The target is a bacterial RusA family crossover junction endodeoxyribonuclease.

Target sequence: MSKQIKLIIPMRVFPKPRPRQGKYGNFYTPRDEREDNLEGYFWQFCTENKLKLIDYCINLQCKFYVKGKAGMDLDNAAKSIWDCGKGILWKNDNQIKKSSEEFIEYSEKDKIEIIIKEIADAKNKIR

Starting binder: YKEIAEEVFKLLDEAKEVMEKVFGERKKKLARISLRRIRRQKGKSKEEFKEVSSMVLKTLFLAAEEEDEELAEFLKYIKNIVLSMN

In silico complex, binder last:
């Protein structure tokens, strides 16, 4: 297994879906097609590369290339990556000891670049 | 192509039953996400249906190869039906 993992996802990043009030006043979080697609790309990458669930501490670097302006808060976009990656790429979010996120606006194409780096020290397993 | 898509969905229901029996929990998640993605192609263009469904079925085939050869061949058969659409 490589110490650095790079994924390029050909889709526009999206903010974490918010709870919605239903017809009867109840609140629920609908399952979003974009979440299914993002998770599907993560699974595809894992299956094609025979990547086991990461169980060590990581530095998670994301670049969100978007056409025009992003139109969303950076932290909400990042939350989608963290939530969709949990259980597919890494076991628990507590493994993420460093992270960086940025929008690259006015890009030619929408894409999500994810680089996962092992944090190299004697105690890089989940605690 | 509508009729072929309905046949694909029928076959995917059969595959789902087998995948629920033979896959561990991680691969069951993959299967559920994969089936949902294909079903979301209903009503989309033939090109979109063909492209997304064949890509997803390839992933399912690779996942199944380690678990059950008969299931893997069935998934490959479904993928070939999708790819034969014109």
């Amino acid at each position: 297994m490589s110490k650095q993992i790079k994924l390029i996802i050909p889709m526009r990043v999206f903010p974490k879906p918010r709870p919605r009030q239903g017809k009867y006043g109840n609140f629920y979080t609908p399952r979003d097609e974009r979440e299914d697609n993002l998770e599907g790309y993560f699974w595809q990458f894992c299956t094609e590369n025979k990547l086991k669930l990461i169980d060590y501490c990581i530095n998670l670097q994301c670049k969100f290339y978007v056409k025009g302006k992003a139109g969303m808060d950076l932290d909400n976009a990042a939350k989608s990556i963290w939530d969709c990656g949990k259980g597919i790429l890494w076991k628990n979010d507590n493994q993420i000891k460093k992270s960086s996120e940025e929008f690259i606006e006015y890009s030619e194409k929408d894409k999500i670049e994810i680089i996962i780096k092992e944090i190299a020290d004697a105690k890089n397993k989940i605690r | 192509y509508k009729e072929i898509a309905e046949e694909v969905f029928k076959l995917l229901d059969e595959a789902k039953e087998v995948m629920e029996k033979v896959f561990g929990e991680r691969k069951k998640k993959l299967a559920r996400i994969s089936l949902r993605r294909i079903r979301r192609q209903k009503g989309k263009s033939k090109e979109e249906f063909k492209e997304v469904s064949s890509m997803v079925l390839k992933t399912l085939f690779l996942a199944a190869e380690e678990e059950d050869e008969e299931l893997a061949e069935f998934l490959k058969y479904i993928k070939n039906i999708v790819l034969s659409m014109n």

Nothing here was measured; all structures and effects on binding are a model's predictions.

The first variant is Arg40Tyr + Leu83Glu. Arg40, on the binder's second helix, lies against target Glu33 and forms a salt bridge with target Asp36, while Leu83 makes no steady contact. If the binder is edited this way, it is predicted to bind much more strongly, and both mutations are kept. Tyr40 rests against both acidic residues and hydrogen-bonds to Asp36. Glu83 stays clear of the target, so the ring is the likelier, though unproven, cause.

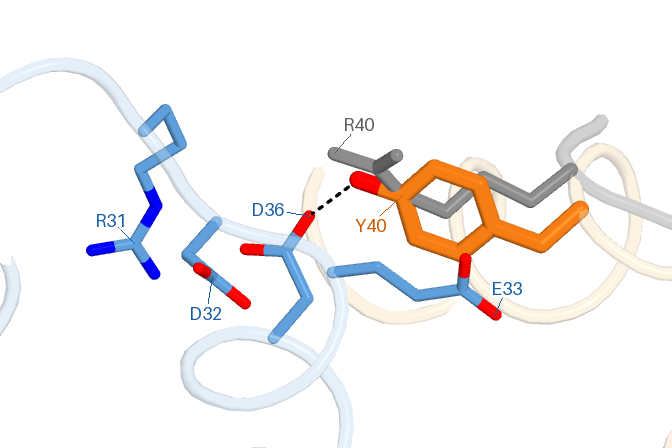
Arg40Tyr near target Glu33 and Asp36, with the old side chain gray, the new one orange and target residues blue. In every panel, a dashed line is a polar contact in that particular model; the description keeps to bonds found in a majority of the models.

Ile33Val shortens a second-helix side chain that touches target Asp36. Predicted affinity improves, and this variant becomes the incumbent. Val33 meets target Asp36, Glu39 and Trp43, and binder Arg26 and Lys29 regain or add contact with Trp43. The smaller branch may let the helix seat better.

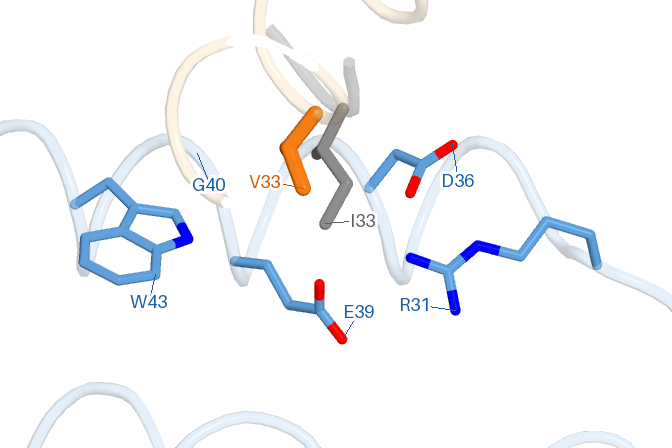
Ile33Val with target Asp36, Glu39 and Trp43.

Tyr40Arg + Gln41Arg replaces the tyrosine and a neighbour that only grazes target Glu33. Once these are introduced, the modelled interaction weakens sharply. Both arginines form salt bridges, but binder Lys44 loses its own with Glu33. Extra positive charge seems a poor substitute for the ring.

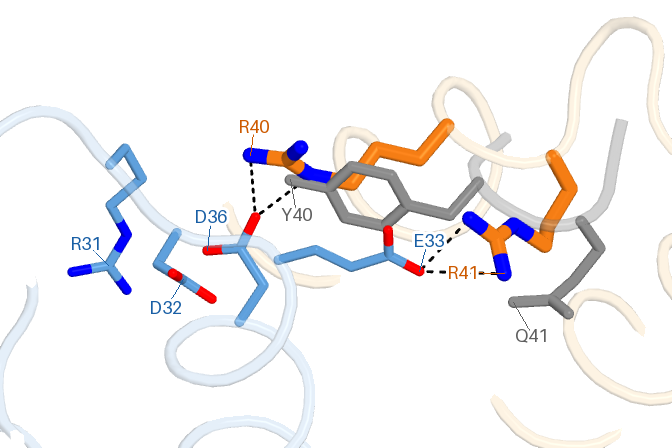
Tyr40Arg + Gln41Arg with target Glu33 and Asp36.

Arg26Trp changes a second-helix residue that lies against target Trp43 and Leu53 and hydrogen-bonds to the target's Ile88 backbone. So edited, the binder is expected to bind less strongly. Trp26 keeps Trp43, loses Leu53 and bonds to the target's Gly87 backbone instead. Several nearby contacts rearrange, suggesting that the rigid ring fits awkwardly.

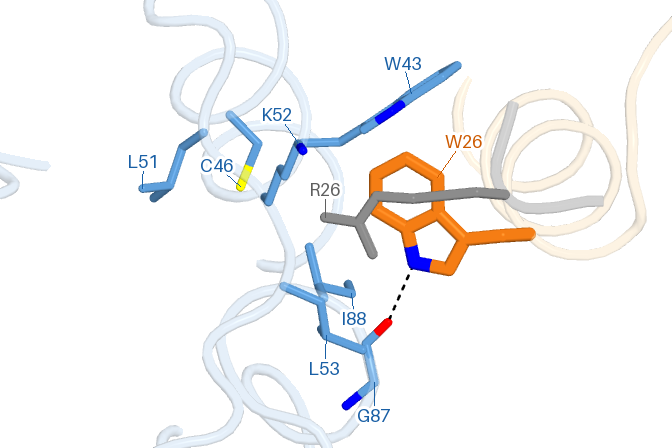
Arg26Trp with target Trp43, Leu53, Gly87 and Ile88.

Arg37Gln alters a second-helix arginine that spans target Asp36, Asn37 and Gly40 and hydrogen-bonds to Asn37. Computed affinity falls far below the incumbent's. Gln37 merely touches Asn37, without the hydrogen bond. Arginine's reach, and perhaps its charge on this acidic surface, appear to matter.

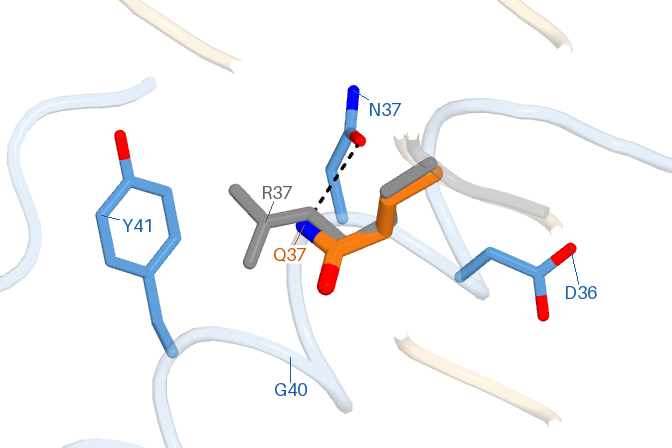
Arg37Gln with target Asp36, Asn37 and Gly40.

Arg26Met + Arg37Asn + Tyr40Arg + Ala63Thr replaces three hydrogen-bonding residues and a third-helix alanine that brushes target Thr47. With these in place, the predicted interaction is much weaker. The model cannot place the binder reliably, so no new contacts can be read, though the losses of Arg37 and Tyr40 are plausible causes.

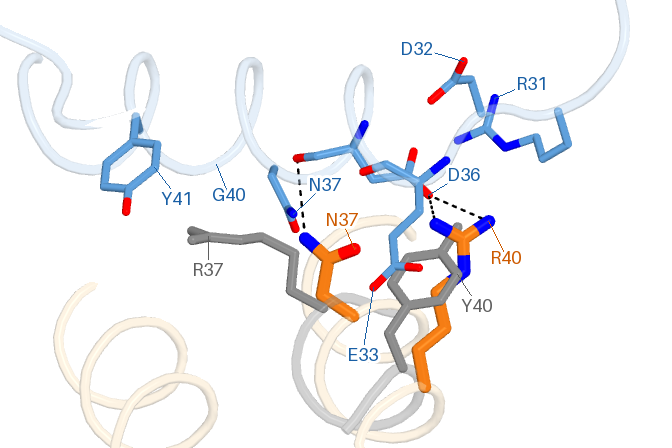
Tyr40Arg and Arg37Asn with target Glu33, Asp36 and Asn37.

Arg36Tyr + Arg37Lys + Tyr40Thr + Leu62Phe changes the three binder residues gathered around target Asp36, plus a leucine at the edge of target Thr47 and Glu48. Arg36 forms a salt bridge with Asp36, despite sitting near target Arg31. This binder is predicted to bind far less strongly. Its position is uncertain, possibly because the whole cluster around Asp36 is disturbed.

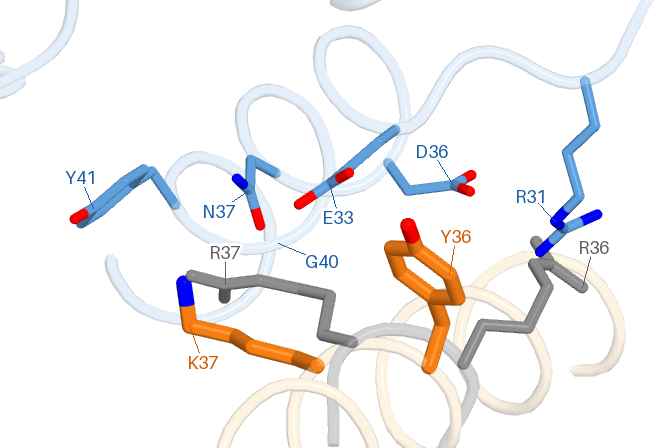
Arg37Lys and Arg36Tyr with target Arg31, Asp36 and Asn37.

Arg26Gln + Tyr40Trp swaps the binder's hydrogen-bond donors to target Ile88 and Asp36. Predicted affinity is roughly retained, and the incumbent stays. Gln26 touches Trp43 and bonds to the Gly87 backbone, while Trp40 preserves the tyrosine's contacts and adds target Asp32. Both may be tolerated, or a gain may offset a loss.

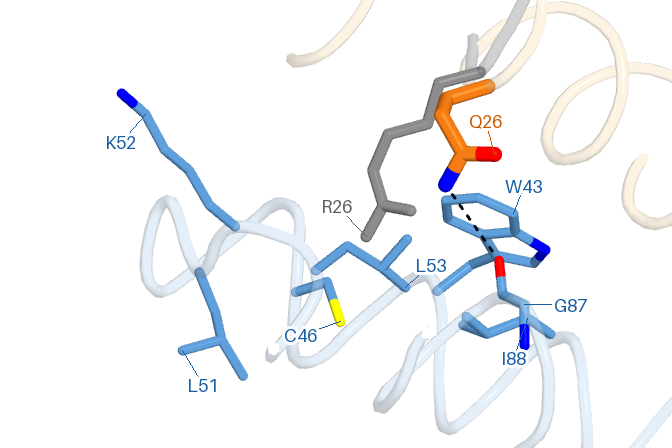
Arg26Gln with target Trp43, Leu53, Gly87 and Ile88.

Val33Ala trims the residue nestled among target Asp36, Glu39 and Trp43. Once it is introduced, the computed interaction weakens greatly. Ala33 only skims Trp43, and binder Arg37 loses contact with Asp36. A new salt bridge from binder Glu66 to target Lys50 does not compensate. A lone methyl probably leaves this site underfilled.

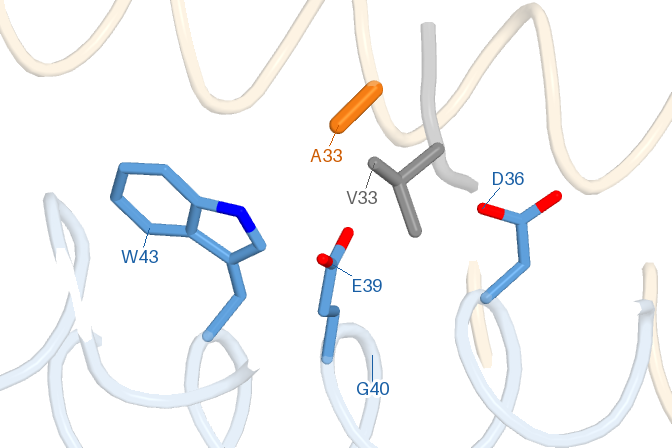
Val33Ala with target Asp36, Glu39 and Trp43.

In Tyr1His + Leu30Phe + Ser34Ala + Val56Thr, only Leu30, on the second helix, starts with a steady contact, to target Trp43. The edited binder is expected to bind less strongly. Phe30 still touches Trp43, but binder Lys29 no longer does, and the other three positions stay unengaged. Crowding by the ring is one possible explanation.

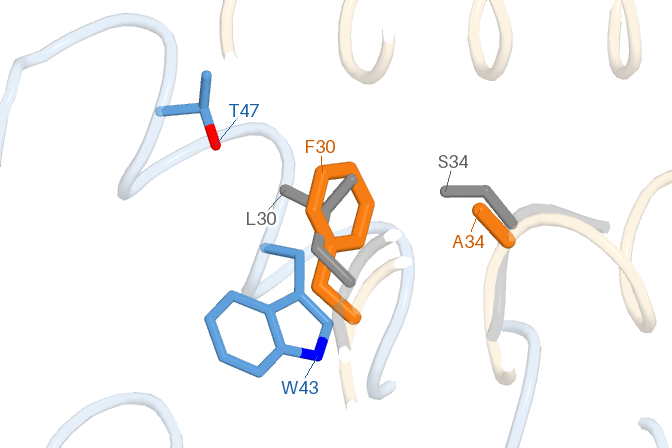
Leu30Phe and Ser34Ala with target Trp43 and Thr47.

Arg26Trp + Leu30Phe + Gln41Ser + Thr59Asn alters two binder residues on target Trp43, the glutamine near target Glu33, and a third-helix threonine against target Gln44 and Thr47. Modelled affinity is greatly diminished. Both rings touch Trp43, and Trp26 reaches target Cys46, but Asn59 loses Thr47, Ser41 makes no steady contact, and binder Met55 leaves target Tyr41. Added bulk may compromise the third helix's fit.

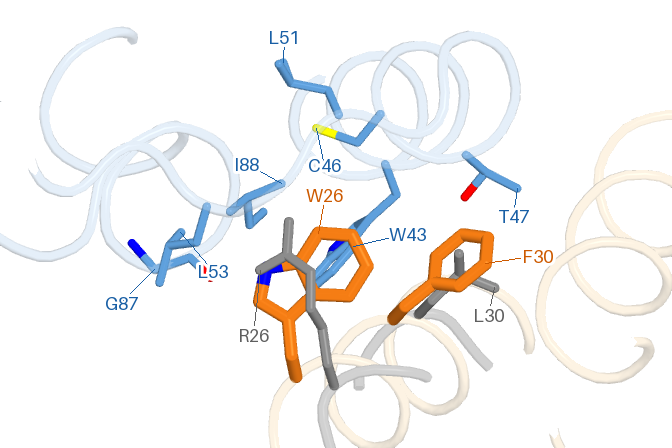
Arg26Trp and Leu30Phe with target Trp43, Cys46 and Leu53.

Val33Thr + Met55Gln + Lys58Arg + Leu75Ile changes the valine beside target Trp43, a third-helix methionine against target Tyr41 and Gln44, and two residues without steady contacts. The predicted interaction persists about unaltered, and the incumbent stands. Thr33, shaped like valine, keeps all three of its partners. Gln55 hydrogen-bonds to Gln44 and Arg58 pairs with target Glu48, without evident net benefit.

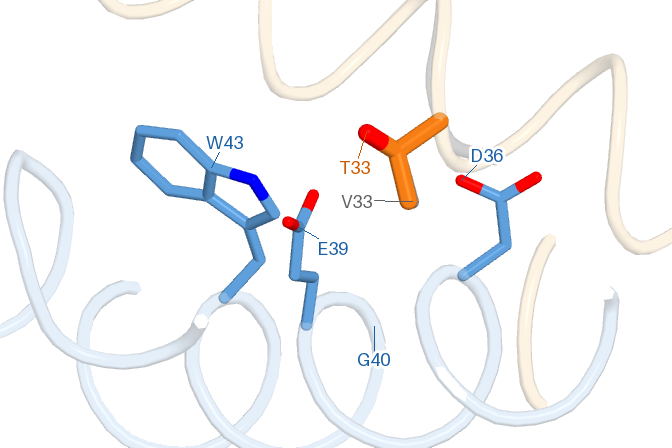
Val33Thr with target Asp36, Glu39 and Trp43.

Tyr1Met + Leu30Gln + Ser34Ala + Met55Gln revisits the leucine on target Trp43, the methionine on target Tyr41 and Gln44, and two unengaged positions. With these mutations, the binder is predicted to bind more strongly, and all four pass into the new incumbent. Gln30 touches both Trp43 and target Ile88, Ala34 grazes Trp43, and Gln55 trades the Tyr41 contact for a hydrogen bond to Gln44. The glutamines may suit these partly polar surroundings, but no mutation is tested alone.

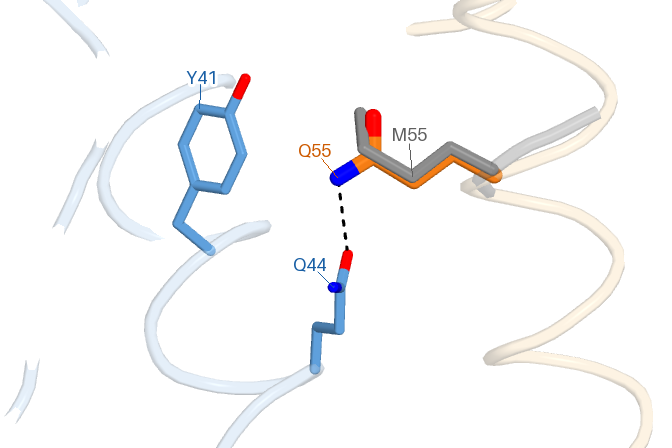
Met55Gln with target Tyr41 and Gln44.

Gln30Ile + Ala31Val + Arg37Ala + Tyr40Lys replaces two binder residues beside target Trp43 and two on target Asp36. Expected affinity drops far below the incumbent's. No reliable binding position emerges, as in the other variants that replace Arg37 and Tyr40 together, which suggests that this pair anchors the helix.

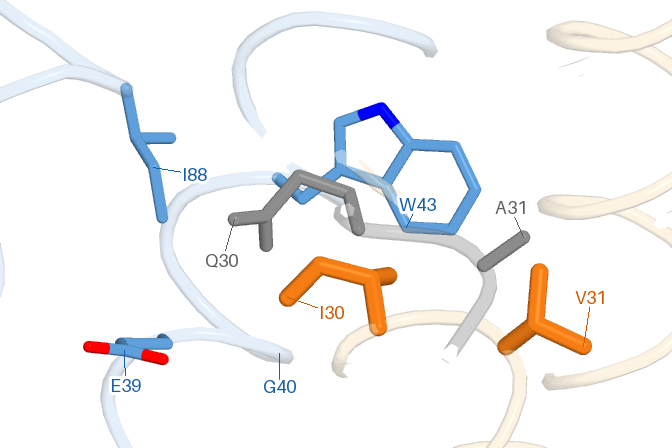
Gln30Ile and Ala31Val with target Trp43 and Ile88.

Lys27Ile + Gln30Phe changes a lysine that skims target Trp43 and the glutamine spanning Trp43 and target Ile88. Once they are introduced, the modelled interaction weakens. Both positions keep their partners and binder Ala34 closes on Trp43, so the contacts do not explain the decline.

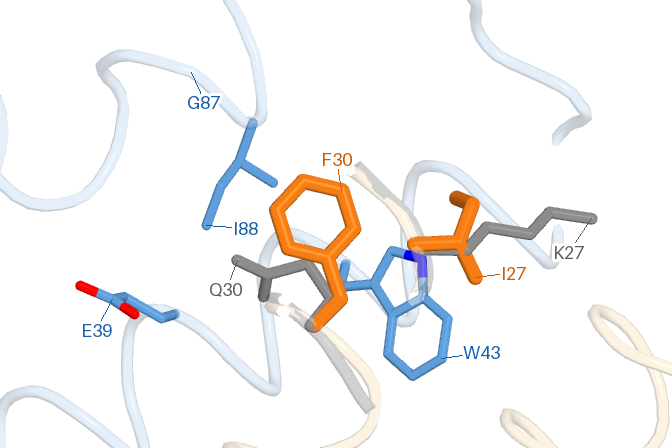
Gln30Phe and Lys27Ile with target Trp43 and Ile88.

Gln41Arg + Lys44Gln alters the glutamine near target Glu33 and the loop lysine that forms a salt bridge with it. So edited, the binder is predicted to bind much less strongly. Arg41 takes over the bridge, and binder Gln44 makes no steady contact. Both variants with Arg41 lose the Lys44 bridge and fare poorly, hinting that where the charge comes from matters.

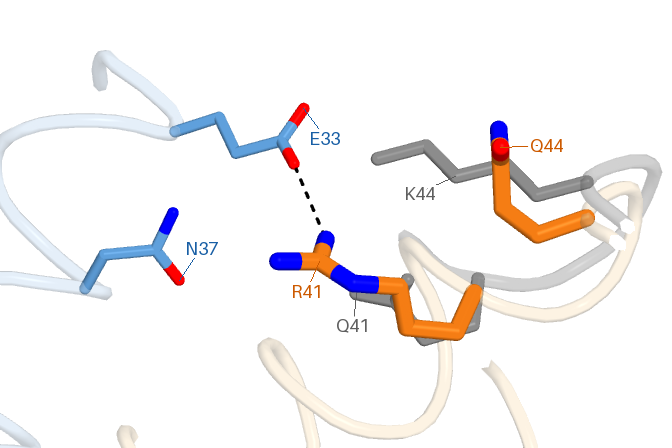
Gln41Arg + Lys44Gln with target Glu33 and Asn37.

The best design carries Tyr1Met + Leu30Gln + Ile33Val + Ser34Ala + Arg40Tyr + Met55Gln + Leu83Glu. It is predicted to bind far more strongly than the starting binder, through a confidently modelled interface.

Final binder: MKEIAEEVFKLLDEAKEVMEKVFGERKKKQARVALRRIRYQKGKSKEEFKEVSSQVLKTLFLAAEEEDEELAEFLKYIKNIVESMN

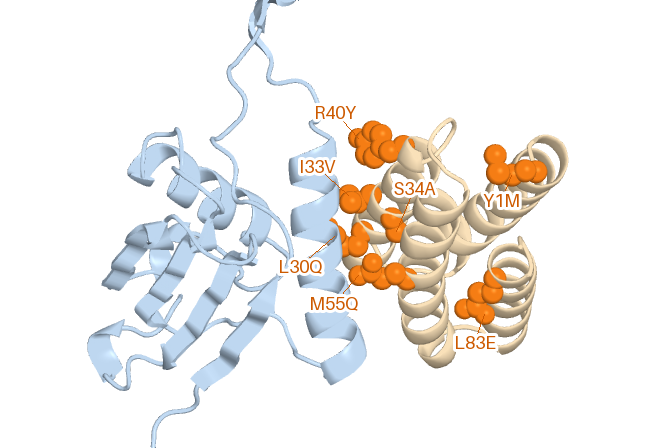
The final complex, with the target pale blue, the binder pale orange and side chains that differ from the start as orange spheres.

At the target's acidic patch of Glu33 and Asp36, the predictions favor binder Arg37 reaching target Asn37 and a hydrogen-bonding aromatic at position 40, tyrosine or possibly tryptophan. Binder Arg36 and Lys44 supply the salt bridges. Position 33 prefers a small branched side chain, valine or perhaps threonine, over isoleucine and especially alanine.

Around target Trp43, the favored binder has Gln30, Thr59, Leu60 and Ala63, with Arg26 bonding to the target backbone nearby and Gln55 to target Gln44. The predictions argue against tryptophan at 26 and shortening Arg37 and, on evidence from combined mutations only, against phenylalanine at 30 and arginine at 41. Additional salt bridges do not by themselves improve predicted binding.